Minibinder mutations against an ArsR family transcriptional regulator

The target is an ArsR family transcriptional regulator from Actinomycetes.

Target sequence: MPVAGPDSVPETGQQTSGVSREAESPGATSETTEHHVHSPERTVSQPAPRYDTQTLSEAGELLRALAAPVRISIVLQLRAAERCVHELVDALGVTQPLISQHLRVLKSAGVVRGQRHGREVVYRLSDEHLAHIVVDAVAHAEETSEAAPHGTRTESANTLAQHSRHRQETA

Starting binder: GLTEKQKRAYAETFEPVKDYYGPNVSEKEFLELIDYFYDEAMKEEDLIPDEIDDRTVDLFLKYLQ

Predicted structure:
Amino acid sequence: MPVAGPDSVPETGQQTSGVSREAESPGATSETTEHHVHSPERTVSQPAPRYDTQTLSEAGELLRALAAPVRISIVLQLRAAERCVHELVDALGVTQPLISQHLRVLKSAGVVRGQRHGREVVYRLSDEHLAHIVVDAVAHAEETSEAAPHGTRTESANTLAQHSRHRQETA
Amino acid sequence: GLTEKQKRAYAETFEPVKDYYGPNVSEKEFLELIDYFYDEAMKEEDLIPDEIDDRTVDLFLKYLQ
């Protein structure tokens, strides 16, 4: 009974639970209950906690700062070890002005910090939790790429792999 | 001033980060002025080489304010 989904009609008219105690006859009751459109299987959860607008705005700016391949790569490099600008240039194979400008974006968002050490500026992540956001996004992307060699799939989980069309050719 | 190689590096930088420069920044203006602000940053006595590019752009962005 796929009455799932938002397309399934909301809980209009709750089945007010016909609690029939005399009808404890086992045969008819349980199976009939499973046929109802508004399944008791769906538990209505309390709303999640709300956050104030400023907190949500700051989280959004953080995510924007992480939304570029070069910046993702920088975060991954700094997760492994603190590094100076030259080391990032070498590791990523991009120019120093480009690294410096991406570091400026990350620093403005509070993702990285720079500190002078002698003749270099050494960068590190400000907070290890920020790296986890990036790591999880990359892990998710890798799972999607492995499931769809050309990177296109209609479903994130590959539960229906044999249902996939050719554009989502299974492996 | 910037060498041609350096100007090319700055030009390559613009597109990936332009959204953080603000809505009124044109690539043409960036490339026309960045050489001047690089020279200004190079005059600052307390900067080390790793800070020059960041300072150059910082001066440019402050000019636009």

All structures and outcomes here come from computed predictions, not from measurements of binding.

Design 1. The binder mutations P16Y and D50V rank far worse than the starting design, and the complex can no longer be modelled reliably. P16, in helix 1, only grazes target R71 and H102. D50, in helix 3, lies against target V85, E120 and V121 and hydrogen-bonds to the V121 backbone. Valine cannot make that side-chain bond, although the bulky tyrosine could also be responsible.

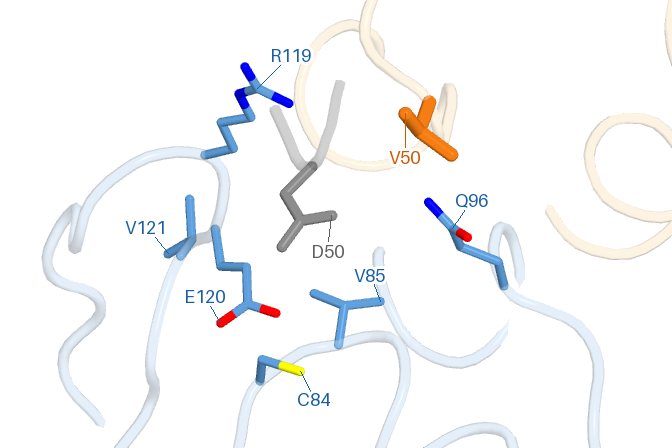
D50V laid onto the earlier pose near target V85, E120 and V121, with the old side chain gray, the new one orange and target residues blue. In every panel, a dashed line is a polar contact in that particular model; some don't hold up in repeat predictions, and the text doesn't count them.

Design 2. Y20A with D50W is expected to hurt badly, leaving the binder's placement uncertain. Y20, in helix 1, hydrogen-bonds to the backbone of target R64 and A65 and rests against V105. Alanine removes both ring and hydroxyl, while tryptophan replaces the small acceptor facing target V121. Either loss could matter.

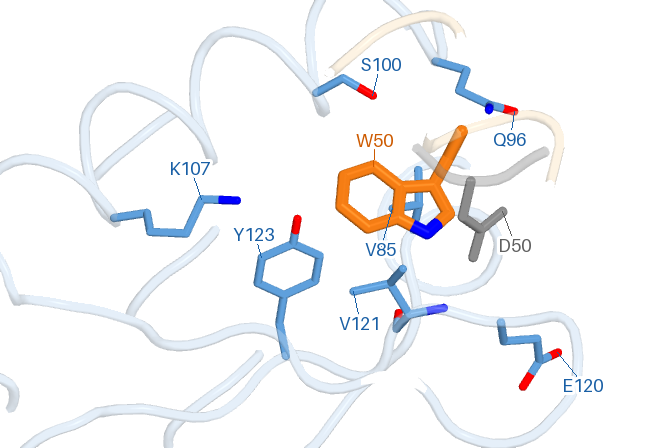
D50W laid onto the earlier pose, with target V85, E120 and V121.

Design 3. With E51N alone, predicted affinity decreases sharply. E51, in helix 3, forms a salt bridge with R116 and touches V121, both on the target's strands. No dependable pose remains, probably because the shorter, neutral asparagine cannot pair with the arginine in the same way.

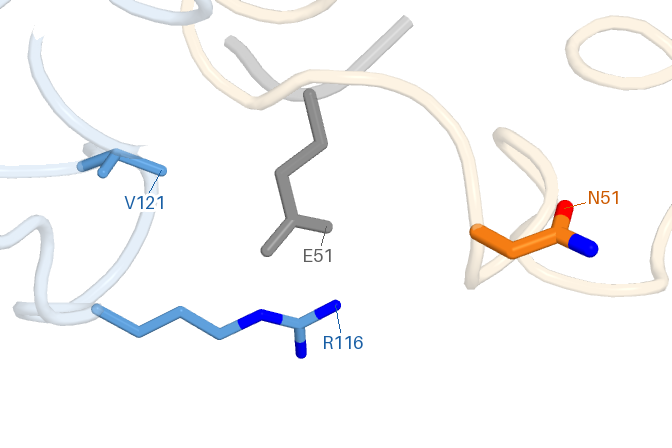
E51N laid onto the earlier pose, with target R116 and V121.

Design 4. D58Q ranks far worse. D58, further along helix 3, makes a salt bridge with R104 on a target helix. Glutamine can still hydrogen-bond, yet the predicted complex becomes unreliable, which suggests that the negative charge matters.

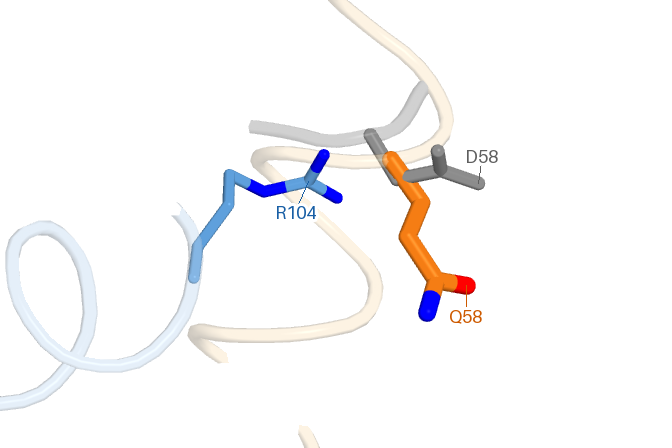
D58Q laid onto the earlier pose, beside target R104.

Design 5. I48Q brings a large decrease in predicted affinity. I48, in the loop before helix 3, nestles against target R116, R119, E120 and V121. Even charged side chains have nonpolar stems, and isoleucine probably covers these better than a polar amide does. The variant has no convincing binding mode.

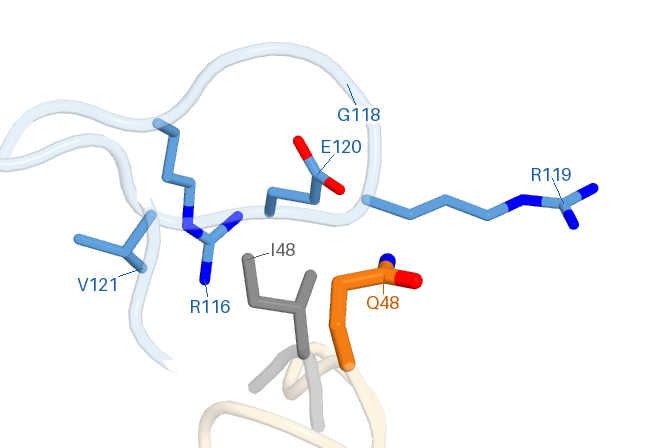
I48Q laid onto the earlier pose, among target R116, R119, E120 and V121.

Design 6. Together, L47Q and D54W are expected to hurt greatly, and the pose becomes doubtful. Loop residue L47 only brushes target R116, whereas D54, in helix 3, forms salt bridges with target R104 and K107. Trading that acid for a large neutral ring is the likelier cause, though it is not tested alone.

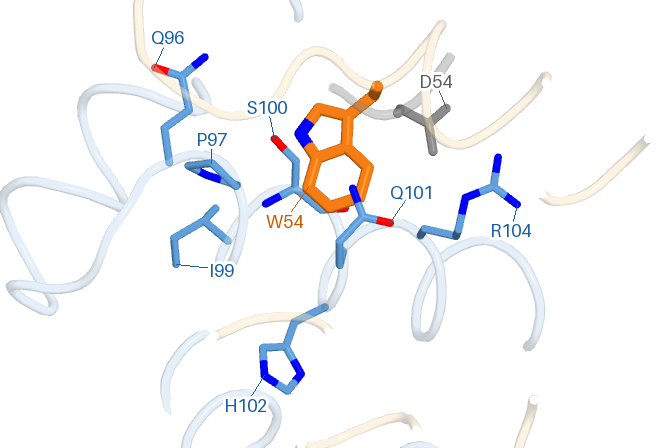
D54W laid onto the earlier pose, near target S100, Q101 and R104.

Design 7. L61I ranks far worse, with no trustworthy model of the complex. L61, in helix 3, has only marginal contact with target R104, which does not explain so large an effect. Isoleucine branches closer to the backbone and might disturb the helix or its packing.

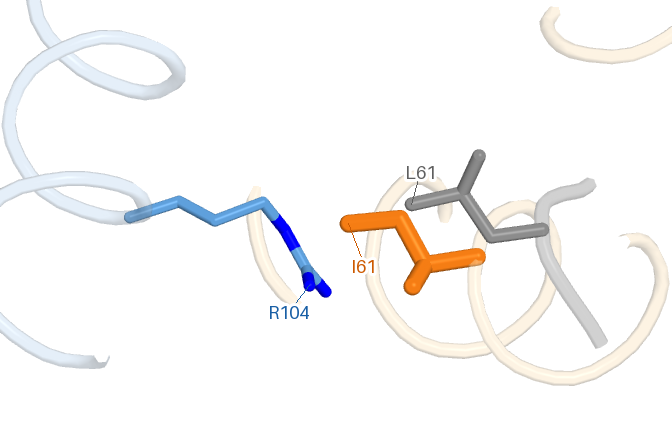
L61I laid onto the earlier pose, beside target R104.

Design 8. Predicted affinity decreases steeply for E51K with D54S. Lysine puts a positive charge where E51 paired with target R116, and serine removes the acid that served target R104 and K107. Both plausibly work against this basic surface, and the binder finds no clear placement.

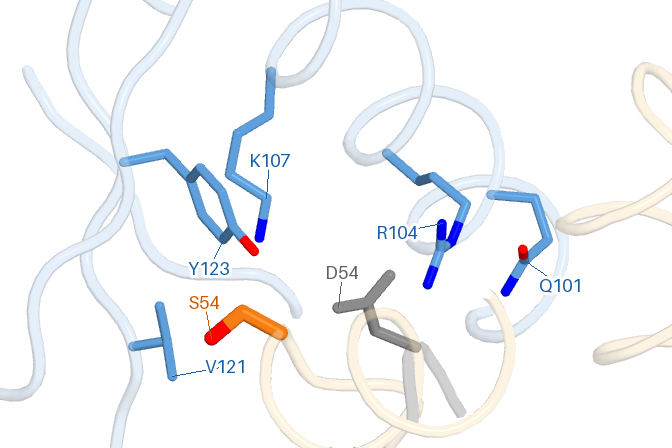
D54S laid onto the earlier pose, with target R104, K107 and Y123.

Design 9. D46E plus D58N ranks far worse, and the modelled pose is unreliable. Loop residue D46 hydrogen-bonds to target R116 through its own backbone, which glutamate could in principle still do. Asparagine keeps the size of D58 but lacks the charge for target R104, so, as in design 4, that salt bridge is a likely culprit. The starting sequence is still the working design.

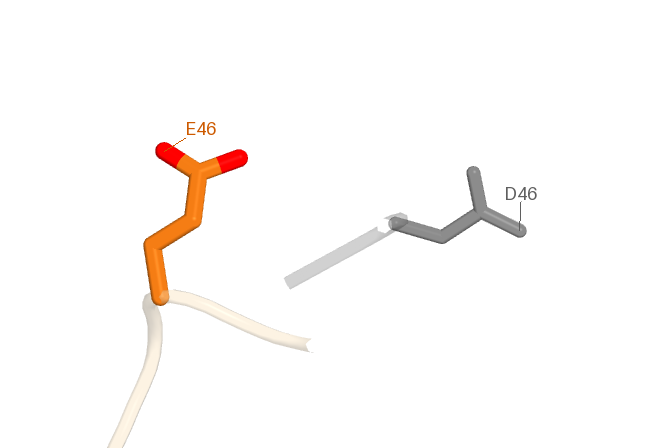
D46E laid onto the earlier pose, with no target residue close enough to draw.

Design 10. F30Y is expected to help greatly and becomes the working design. Neither ring at this helix 2 position keeps up contact with the target, so the added hydroxyl presumably acts through the binder's fold. In helix 1, E12 gains a hydrogen bond to target T95, P16 settles against H102, and the Y20 backbone bonds to R64. In helix 3, D54 loses its backbone bond to target R104, and V57 leaves Q101.

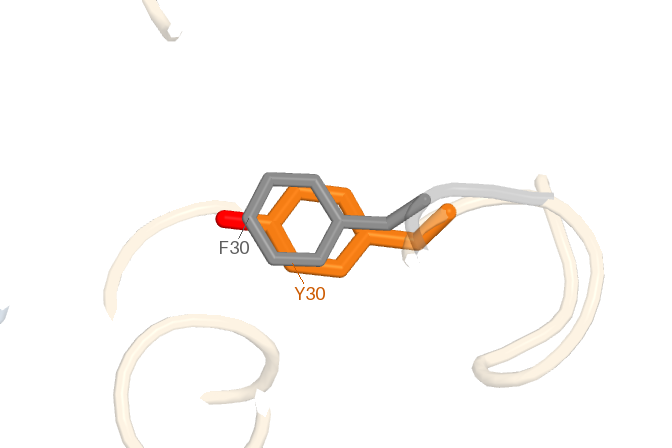
F30Y, with no target residue close enough to draw.

Design 11. With D54E and V57Y, predicted affinity increases, and both join the working design. The longer E54 keeps the salt bridge to target K107 and now lies against R104 instead of pairing with it. V57 only skimmed target R104, but Y57 reaches Q101. Binder D53 gains a hydrogen bond to target Q96 and leaves P97, while I48 loses touch with V121 and D50 with V85. Keeping an acid while adding ring surface may suit this target helix, but neither mutation can be credited alone.

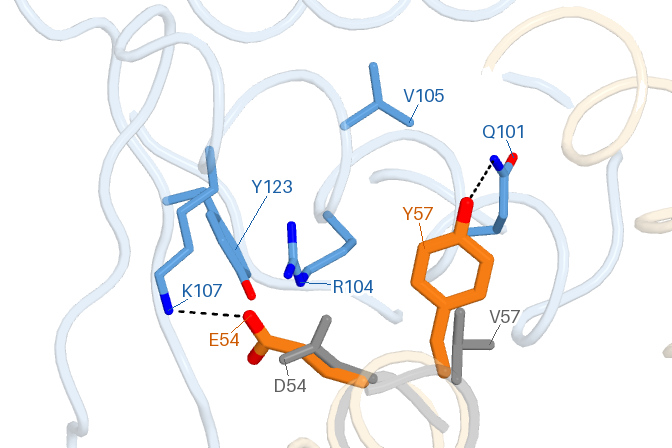
D54E and V57Y, with target Q101, R104, V105 and K107.

Design 12. Y10F with Y57M ranks worse than the working design. In helix 1, F10 touches target P97 just as Y10 does. M57 lies against target R104 instead of Q101, and binder D53 loses its bond to Q96, though Y21 gains one to R104. The shift suggests tyrosine fits position 57 better, but the missing Y10 hydroxyl could also count.

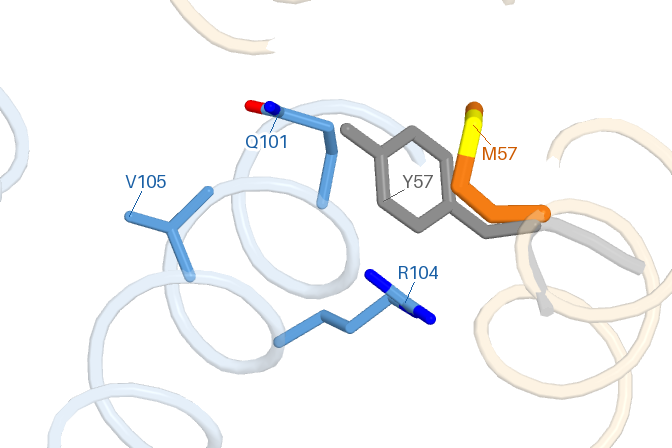
Y57M, with target Q101, R104 and V105.

Design 13. Y21F and E54Q are expected to hurt considerably. Y21, in helix 1, rests against target V105, but F21 holds no lasting contact, and neighbouring Y20 loses contacts with target R64 and A65. Q54 touches target S100 and R104 and hydrogen-bonds to K107 and Y123, but gives up the salt bridge. The new bonds apparently do not make up for the lost charge, the loosened helix 1, or both.

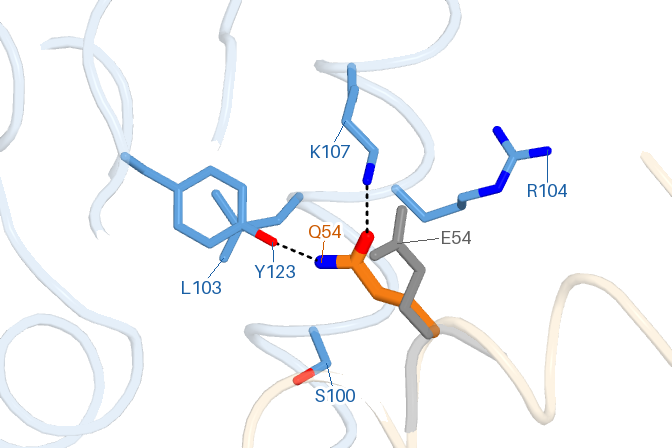
E54Q, with target S100, R104, K107 and Y123.

Design 14. L47V with E51R ranks far worse and yields no credible pose. L47 is peripheral to target R116, while E51 is its salt-bridge partner. Arginine would set like charges face to face, consistent with the poor predictions for asparagine and lysine at position 51.

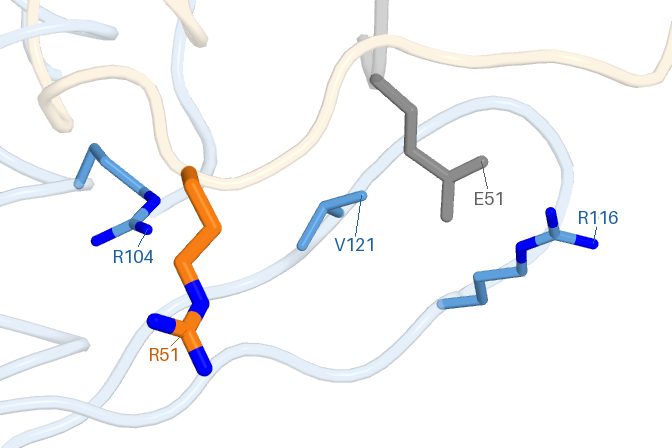
E51R laid onto the earlier pose, with target R104, R116 and V121.

Design 15. For P16I with D46L, predicted affinity decreases heavily and the docking is uncertain. In the working design, P16 sits against target H102 and the D46 backbone bonds to R116. Replacing proline may reshape helix 1, and replacing aspartate may reshape the loop, but the effects cannot be separated.

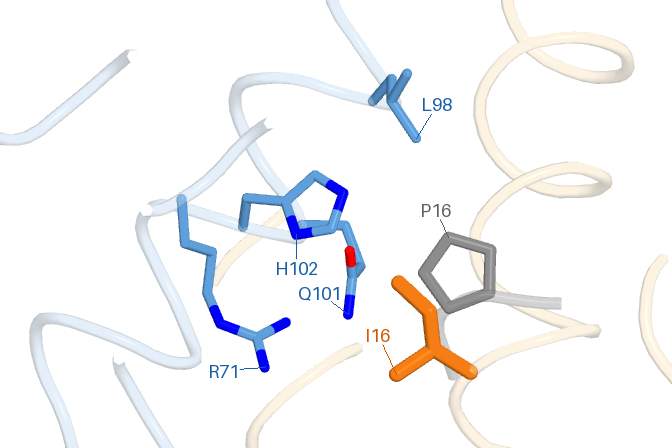
P16I laid onto the earlier pose, near target R71, L98 and H102.

Design 16. P49Y is expected to hurt severely, leaving no well-defined complex. P49 makes only a glancing contact with target R119, too little to explain the result. It sits at the start of helix 3, where proline's rigidity may help position I48, D50 and E51.

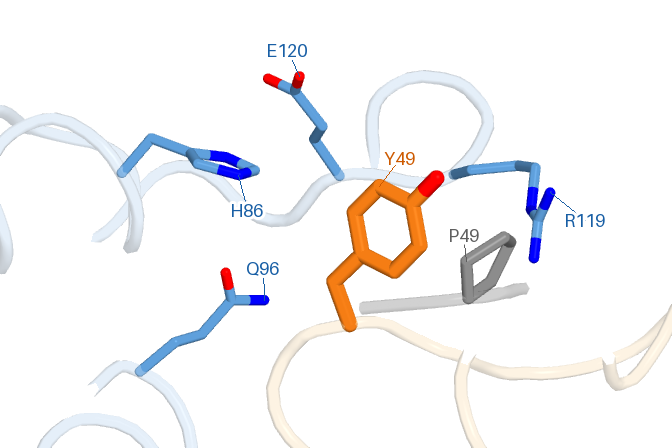
P49Y, with target H86, Q96, R119 and E120.

Design 17. Y10M with P16E ranks far worse, again without a reliable pose. Y10 covers target P97, and P16 meets H102. Both compact rings give way to flexible chains. Every replacement of P16 fares poorly, though always alongside another mutation.

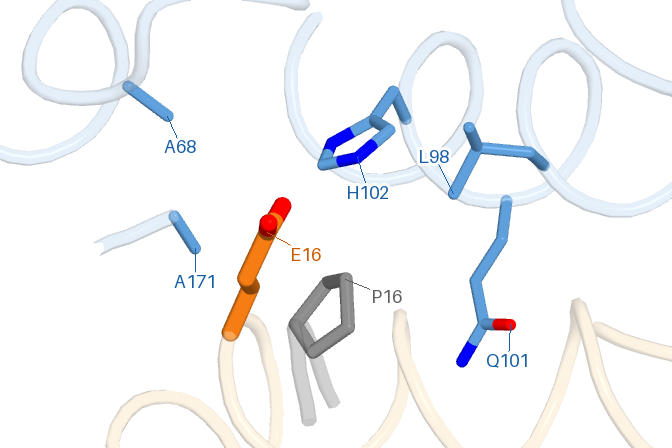
P16E laid onto the earlier pose, near target L98, Q101 and H102.

Design 18. A9E and P23V increase predicted affinity and are carried into the working design. E9, in helix 1, touches target T95 and P97 as alanine did, and loop position 23 stays clear of the target before and after. Binder Y21 gains a hydrogen bond to target R104 and I48 regains V121, while P16 leaves H102. A subtle repositioning is plausible, but the contacts do not show which mutation drives it.

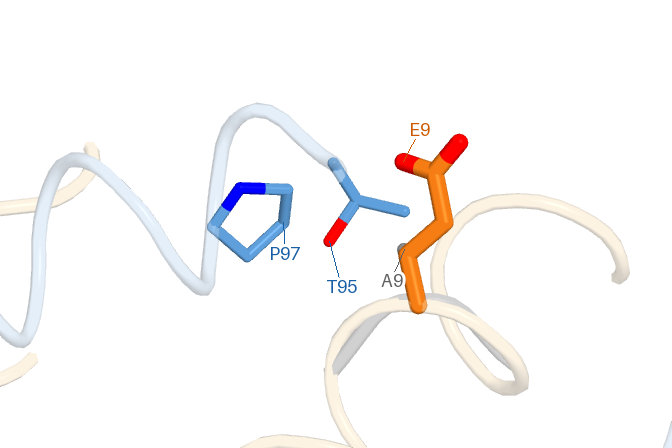
A9E, with the old binder laid onto the new pose, beside target T95 and P97.

Design 18 is the best overall. It carries A9E, P23V, F30Y, D54E and V57Y, ranks far better than the start, and has a confidently predicted interface.

Final binder: GLTEKQKREYAETFEPVKDYYGVNVSEKEYLELIDYFYDEAMKEEDLIPDEIDERTYDLFLKYLQ

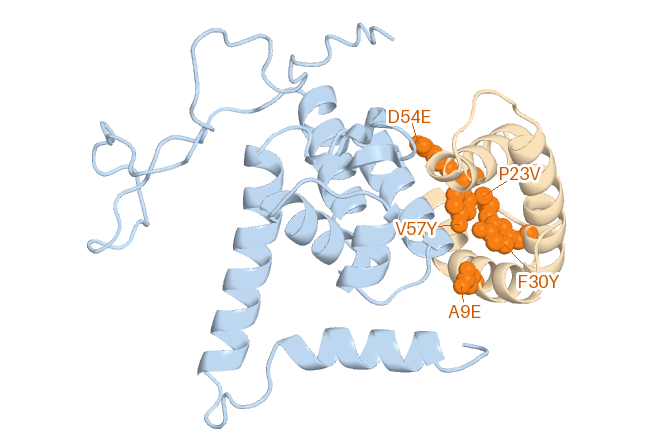
The final complex, with the target pale blue, the binder pale orange and side chains that differ from the start as orange spheres.

The predictions favor acids along binder helix 3 facing the target's basic residues: E51 for R116, D58 for R104, and an acid at 54, here glutamate, for K107. Single mutations support the first two, while the evidence at 54 comes from pairs. Nearby, they favor hydrophobic I48 against the target's strands and a small acceptor at 50 for the V121 backbone, even though D50 lies close to the like-charged E120.

Against the target's helices, the favored design uses tyrosines, which offer both a flat surface and a hydroxyl. Y10 covers P97, Y20 lies against R64, A65, R71 and V105, and Y21 touches V105 and bonds to R104. Y57 rests against S100 and Q101 and bonds to the P97 backbone. These roles are inferred from the model and from paired mutations. Away from the interface, the predictions clearly prefer tyrosine to phenylalanine at binder position 30.

The changes to avoid, by these predictions, are neutralizing or reversing the helix 3 acids, making position 48 polar, and treating P49, L61 or probably P16 as free to vary just because they make little contact with the target.